Researcher: The target is a RiboL-PSP-HEPN domain-containing protein from Bacillaceae, possibly just one domain of it, and the binder is a nanobody.

Target sequence: MGLQEEAAIILSNGFEEIMDNYNQTALLLNSCDKAASYYHSKTSRITIDTTANIPTDLKLQTDIGTIFAKKQLIEQYEHKLGLKLAKDYLVATIATLDGLMEDLYELSIAHQEPEKTEEQIKRMIRWGDKGIPVDLIVRLPFLKEHKNPKGFKFEDFLNTYEHLRQIRHATVHTKGQLRKRHLSKIHSLEEKMEAKQRDSVQQFYREDKVVLSPLTTFVLRHWCLTFISFITIAIEEATDNQNL

Starting nanobody: QVQLVESGGGLVQAGDSLRLSCAASGRTSGIYEMAWFRQAPGKEREFVAAIDLLFKYTYYADSVRGRFTISKDNAKNTVNLRMNSLKSEDTAIYYCAAARYPLFDYAYLPEEYEYWGQGTQVTVSS

Structure prediction before any mutation:
Amino acid sequence: MGLQEEAAIILSNGFEEIMDNYNQTALLLNSCDKAASYYHSKTSRITIDTTANIPTDLKLQTDIGTIFAKKQLIEQYEHKLGLKLAKDYLVATIATLDGLMEDLYELSIAHQEPEKTEEQIKRMIRWGDKGIPVDLIVRLPFLKEHKNPKGFKFEDFLNTYEHLRQIRHATVHTKGQLRKRHLSKIHSLEEKMEAKQRDSVQQFYREDKVVLSPLTTFVLRHWCLTFISFITIAIEEATDNQNL
Amino acid sequence: QVQLVESGGGLVQAGDSLRLSCAASGRTSGIYEMAWFRQAPGKEREFVAAIDLLFKYTYYADSVRGRFTISKDNAKNTVNLRMNSLKSEDTAIYYCAAARYPLFDYAYLPEEYEYWGQGTQVTVSS
Repeated sequence: MGLQEEAAIILSNGFEEIMDNYNQTALLLNSCDKAASYYHSKTSRITIDTTANIPTDLKLQTDIGTIFAKKQLIEQYEHKLGLKLAKDYLVATIATLDGLMEDLYELSIAHQEPEKTEEQIKRMIRWGDKGIPVDLIVRLPFLKEHKNPKGFKFEDFLNTYEHLRQIRHATVHTKGQLRKRHLSKIHSLEEKMEAKQRDSVQQFYREDKVVLSPLTTFVLRHWCLTFISFITIAIEEATDNQNL
Repeated sequence: QVQLVESGGGLVQAGDSLRLSCAASGRTSGIYEMAWFRQAPGKEREFVAAIDLLFKYTYYADSVRGRFTISKDNAKNTVNLRMNSLKSEDTAIYYCAAARYPLFDYAYLPEEYEYWGQGTQVTVSS
């Protein structure tokens, strides 16, 4: 099986995973809207005990159920759960892209250095200062030459990708607080961006805090699908040119 | 340049089915999405359906979802729109459009499509 055919499978699987995660997120957001409307329409006192359905043998002896009254339920469904869903989608989506980059990198090594074992190839994966995207360009140089119809190059997508990875890192590790190292990196990347691209990524934070919402979920989904399409088309066109 | 030619339009009765075809010719290797739009008299051109040619995902306007099906015939390099349960509101000129990149935008704006056919008339009588 050739590199293009194997890469197409990897990229198709990544696309499907991102779409599945988005669809599940969208269904949950719709459920939040319906739940909020339901509780707004109620005049009686309503409470939800989040431990009510835990089987007795799994409850902790110190478990005191969290009781949500109507006002708190509305706050959860109108605001807090939407933020949680946006966080979960960001984390899952970046994980999918990271895995996809690793898979494409491993594939390029397996094709170019067929003597290496799977164990040897996995030891070559590094995400520190030398990021896999840089090594991928070295192994698949035609990615550098490709432009989409709007003139974006692979480097433009990598700048946004690294920006999003900083947002994800702060979300997971510093509770949405962008530390000095995060801010230094994202501002450096923003200096390389055109105004529209910069405006798009700046939606994910304000000053030194990550800002996530259903809107950032829509922006992230769209960008990811465009990025995967960029890589897929670049590989297909490079393969077609070699056949001419 | 890419040339798009629609066919299959005509006069039908409400409840009938009709199949439109769009044949693409020229430098088609760089086309990654094809779509159908329609325009009723006095109205703006509106999105009907699209198919992304990389991942084969299909997208539909709410007004046609469940009734229309877009598909690609790779052997003939044609895109088809099967229209079932036609209504008088479906009366329009139907245009085939193509783009050199998949469009995942919710709105599917006409200005995002580089190539257009001349259109084929569909008339649905009660």

How does the design sit?

Modeller: All structures and binding effects here are computed, not measured. Numbering is sequential along each chain, not by an antibody scheme.

The nanobody lies across two helical stretches and a loop of the target. In CDR2, Phe55 rests on target Ser12 and Phe15, Tyr57 on Phe15 and Met19, and Leu54 on Ser229, Thr232 and Ile233. Tyr32 of CDR1 also meets Ile233. In CDR3, Pro102 and Phe104 lie against the helical surface, Tyr101 reaches across to the loop, and Glu112 forms a salt bridge with that loop's Lys150.

Researcher: Each trial makes one replacement in the parent, the best design so far. What does F55S do?

Modeller: It is predicted to bind worse. The binder's Phe55 covers target Ser12 and Phe15, whereas the serine variant has no reliable pose. A small polar side chain probably leaves that patch uncovered.

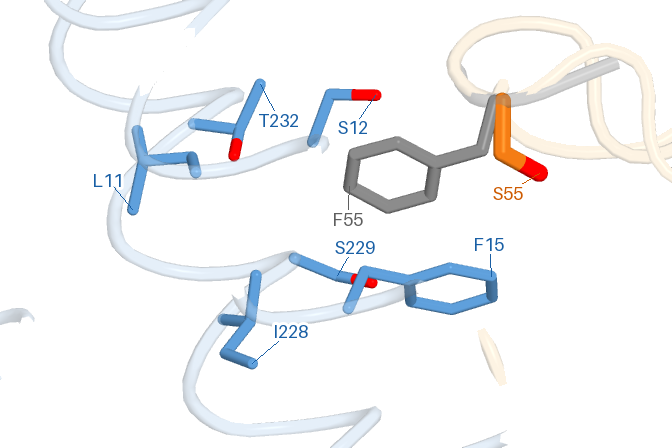
F55S overlaid on the parent's pose near target Ser12, Phe15 and Ser229, with the old side chain gray, the new one orange and target residues blue. Dashes in these pictures mark polar contacts in a single prediction; only those that persist from model to model count as bonds in the text.

Researcher: And Y59G, also in CDR2?

Modeller: It scores about level with the parent, which stays. Tyr59 only grazes target Phe15, so there may be little to lose, though the glycine variant's placement is uncertain.

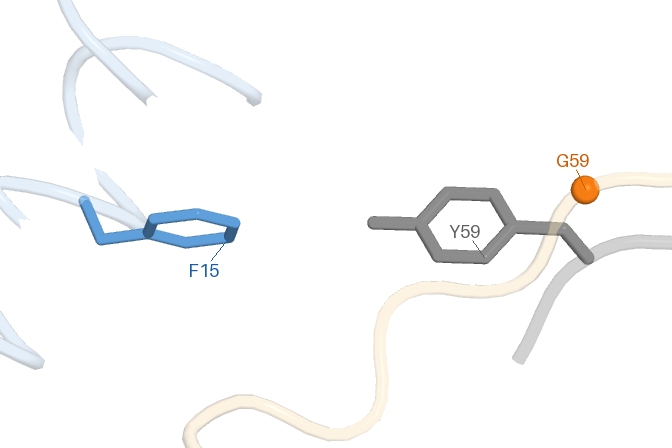
Y59G beside target Phe15.

Researcher: What about F104M in CDR3?

Modeller: The modelled interface deteriorates. Phe104 sits against target Phe15, Leu225 and Ser229, spanning both helical stretches. Methionine is hydrophobic too, but flexible and without a flat ring to lay against them. That explanation is an inference, since no dependable pose emerges.

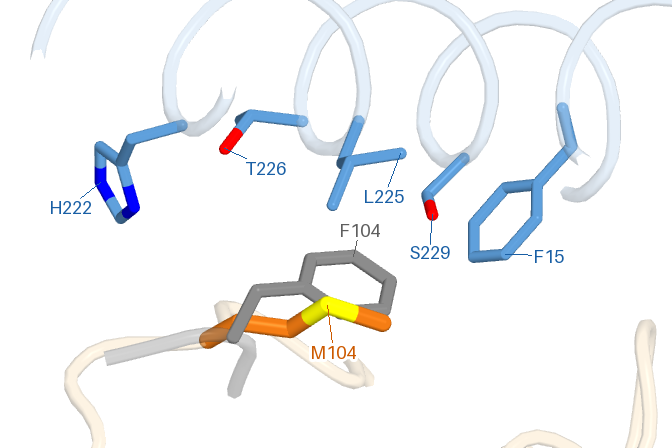
F104M with target Phe15, Leu225 and Ser229.

Researcher: How does Y101R fare?

Modeller: It is inferior by the score. Tyr101 touches Asn148 and Pro149 in the target's loop, and Ser229, Phe230 and Ile233 on the helix. The arginine variant cannot be placed with confidence. A charged, flexible chain plausibly suits those nonpolar neighbours less than a ring does.

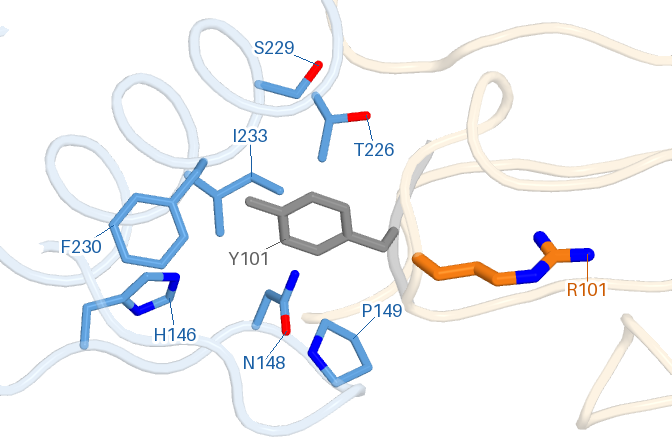
Y101R with target Asn148, Pro149, Phe230 and Ile233.

Researcher: Back at position 104, what happens with F104E?

Modeller: This is expected to be a weaker binder, and its pose is unresolved. Glutamate would put a negative charge where the ring meets target Phe15 and Leu225, and shielding a charge from water is usually costly.

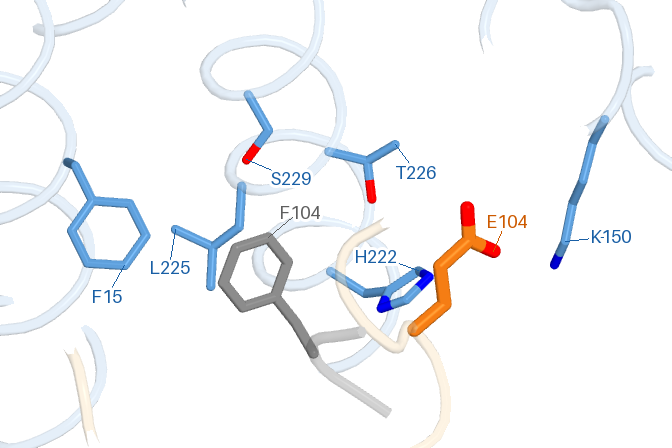
F104E overlaid on the parent's pose, with target Phe15, Leu225 and Ser229.

Researcher: And F104I?

Modeller: It scores below the parent, again without a trustworthy pose. Isoleucine keeps the nonpolar character, but it is shorter and branches near the backbone, so it may not span target Phe15 and Leu225 as the ring does.

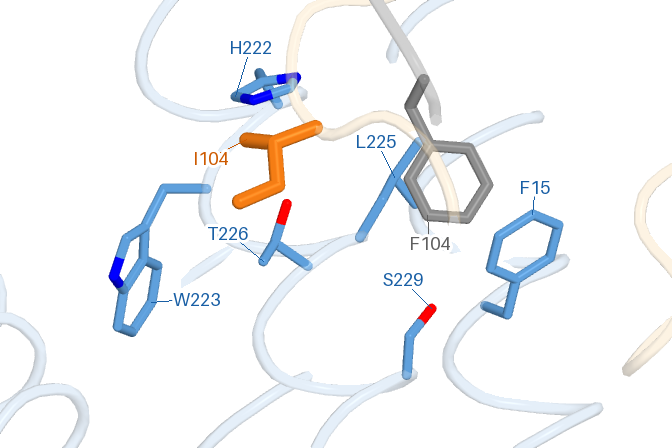
F104I overlaid on the parent's pose, near target Phe15, His222 and Leu225.

Researcher: What does F104V give?

Modeller: Valine is predicted to bind worse, with no clear placement. It is smaller still. Since methionine and isoleucine also fall short, hydrophobicity alone seems insufficient here, and the size and shape of phenylalanine probably matter.

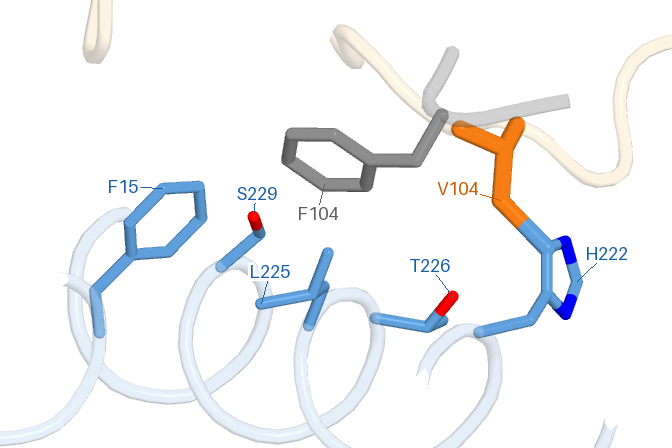
F104V with target Phe15, Leu225 and Ser229.

Researcher: Turning to CDR2, what about Y57F?

Modeller: The variant is inferior by the score and lacks a reliable pose. Tyr57 lies on target Phe15 and Met19, and phenylalanine removes only its hydroxyl. Those contacts do not explain the loss.

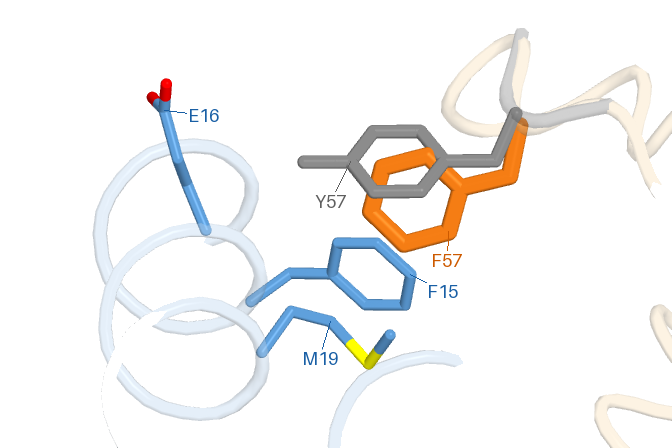
Y57F overlaid on the parent's pose, with target Phe15, Glu16 and Met19.

Researcher: And Y57K?

Modeller: The modelled interface deteriorates. Lysine gives up the flat surface that meets target Phe15 and Met19, and with the pose uncertain, nothing shows it gaining a contact in return. The starting design remains the parent.

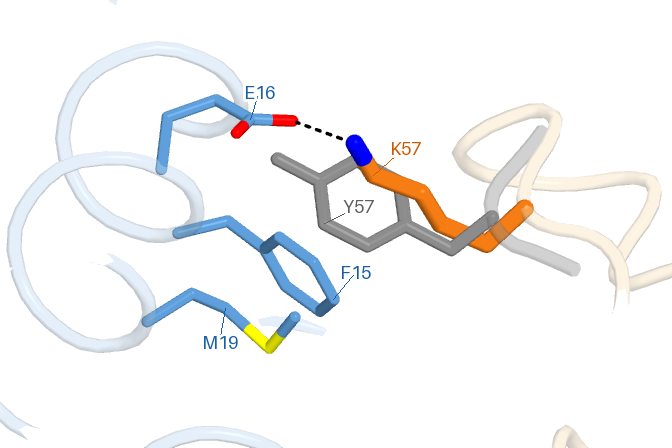
Y57K with target Phe15, Glu16 and Met19.

Researcher: What does F55W do?

Modeller: It is predicted to bind better and becomes the parent. Trp55 keeps phenylalanine's contacts with target Ser12 and Phe15, adds Ile228 and Thr232, and forms a hydrogen bond to Ser229. The larger ring system reaches both helical stretches and carries an NH that can donate a hydrogen bond. Together with the serine result, this suggests the site rewards a broad aromatic surface.

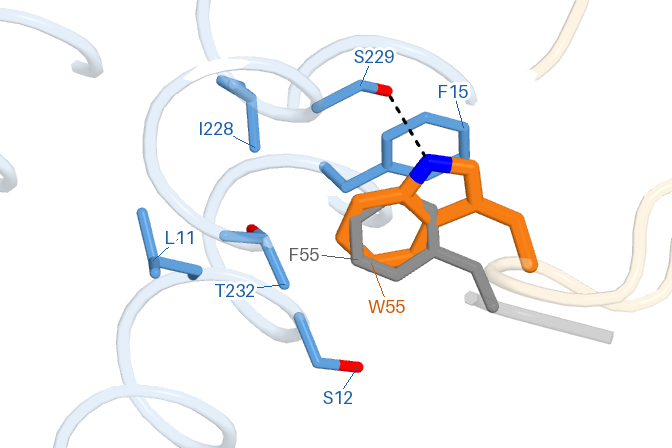
F55W with target Ser12, Phe15, Ile228, Ser229 and Thr232.

Researcher: On that parent, how does Y101W fare?

Modeller: The modelled interface improves, and this replacement is carried forward too. In the parent, Tyr101 hydrogen-bonds to target His146 and touches Asn148, Pro149, Phe230 and Ile233. Trp101 gives up His146 and Pro149, keeps the others, and gains Lys150 and Phe152. The wider ring probably fits better between loop and helix.

Its neighbours adjust as well. The binder's Arg100 now meets Pro149, Pro102 meets Ile233, and Tyr32 moves its hydrogen bond from Glu236 to Glu237.

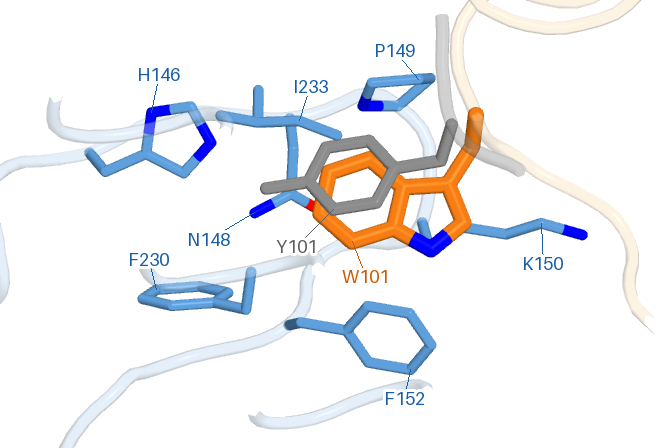
Y101W with target His146, Asn148, Lys150, Phe152 and Phe230.

Researcher: What about the adjacent position, P102V?

Modeller: It scores below the parent. Pro102 rests on target Ile233, while valine makes no lasting contact. The binder's Asp105 gains packing and a hydrogen bond with His222, but Trp101 loses Phe152 and Tyr32 loses its bond to Glu237. Proline restricts the backbone, so it may hold CDR3 in a shape that supports those contacts.

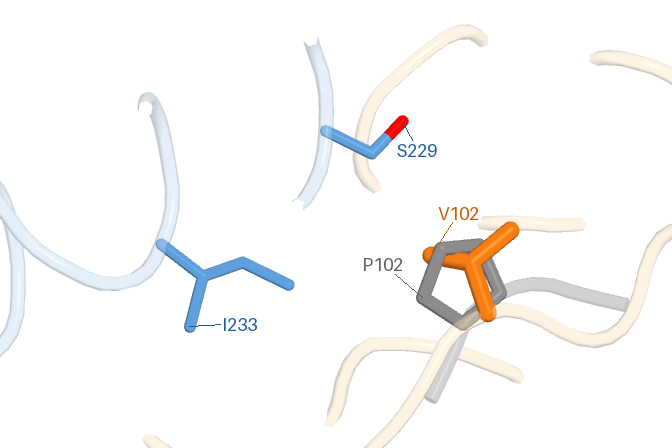
P102V with target Ser229 and Ile233.

Researcher: In CDR1, what happens with Y32H?

Modeller: The result is expected to be a weaker binder. His32 still touches target Ile233, but bonds to Glu236 instead of Glu237. The binder's Leu54 and Trp55 both lose contact with Thr232. The shorter side chain may shift how the nanobody sits, at a cost to CDR2.

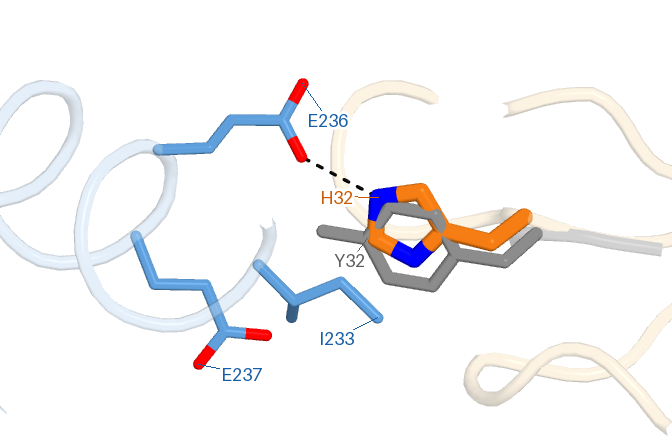
Y32H with target Ile233, Glu236 and Glu237.

Researcher: And Y57R?

Modeller: It is superior by the score and becomes the parent. Arg57 loses tyrosine's contact with target Met19, keeps Phe15 and forms a salt bridge with Glu16. In CDR3, Phe104 gains His222 and Asp105 gains Phe218.

Positive charge alone may not be the reason, given the lysine result. Arginine's longer reach and flat guanidinium group could let it both pack and pair with the acid. Lysine is tested on a parent without the two tryptophans, however, so the comparison is imperfect.

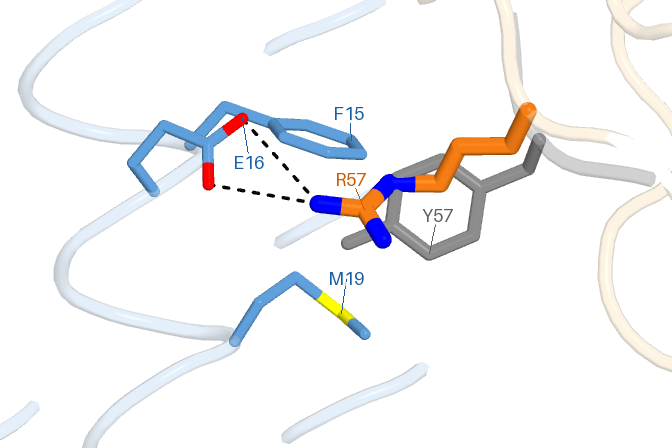
Y57R with target Phe15, Glu16 and Met19.

Researcher: What does Y32G do?

Modeller: It is predicted to bind far worse, and no convincing pose emerges. Glycine removes both the ring that lies on target Ile233 and the hydroxyl that bonds to Glu237. It may also loosen CDR1.

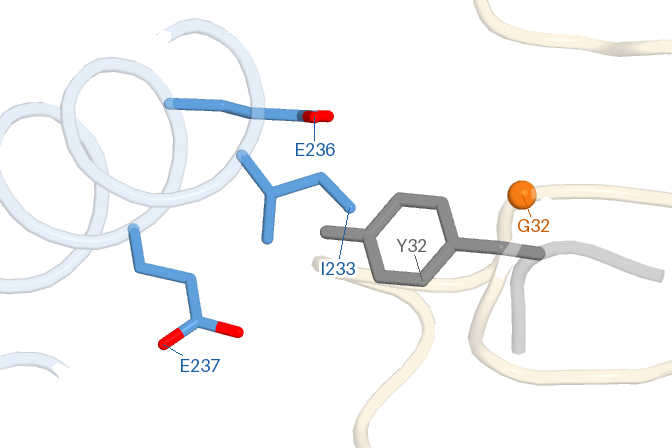
Y32G with target Ile233, Glu236 and Glu237.

Researcher: Which design is best overall?

Modeller: The one carrying F55W, Y101W and Y57R. It scores far above the start, though its predicted interface is only moderately confident.

Final sequence: QVQLVESGGGLVQAGDSLRLSCAASGRTSGIYEMAWFRQAPGKEREFVAAIDLLWKRTYYADSVRGRFTISKDNAKNTVNLRMNSLKSEDTAIYYCAAARWPLFDYAYLPEEYEYWGQGTQVTVSS

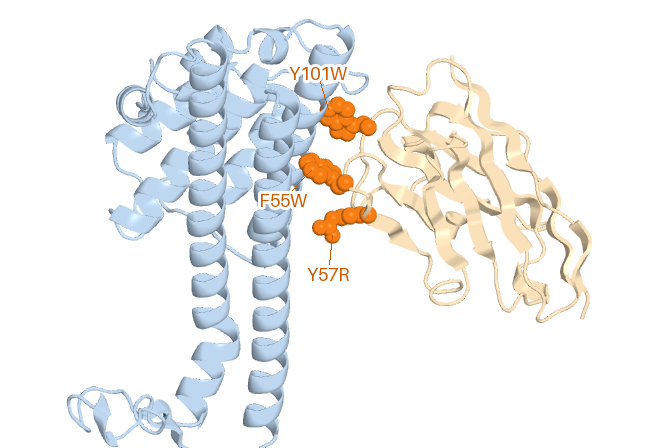
The final complex, with the target pale blue, the binder pale orange and the side chains that differ from the start as orange spheres.

Researcher: So what does this target want from a binder?

Modeller: The predictions favor large aromatic side chains across its helices and loop. On the binder, that means tryptophan at 55 between target Phe15 and the Ile228 to Thr232 stretch, tryptophan at 101 against Phe152, Phe230 and Ile233, and phenylalanine at 104 against Phe15 and Leu225. They also favor Tyr32 and Pro102 beside target Ile233, and arginine at 57 paired with Glu16.

The binder's Leu54 adds packing, and its Asp105 and Glu112 form salt bridges with target Arg221 and Lys150, though no trial tests these positions. Position 59 appears to contribute little.

The predictions argue against shrinking the side chains at 32 and 55, putting arginine at 101, replacing Pro102 with valine, or using aliphatic or acidic residues at 104. At 57, neither phenylalanine nor lysine is favored.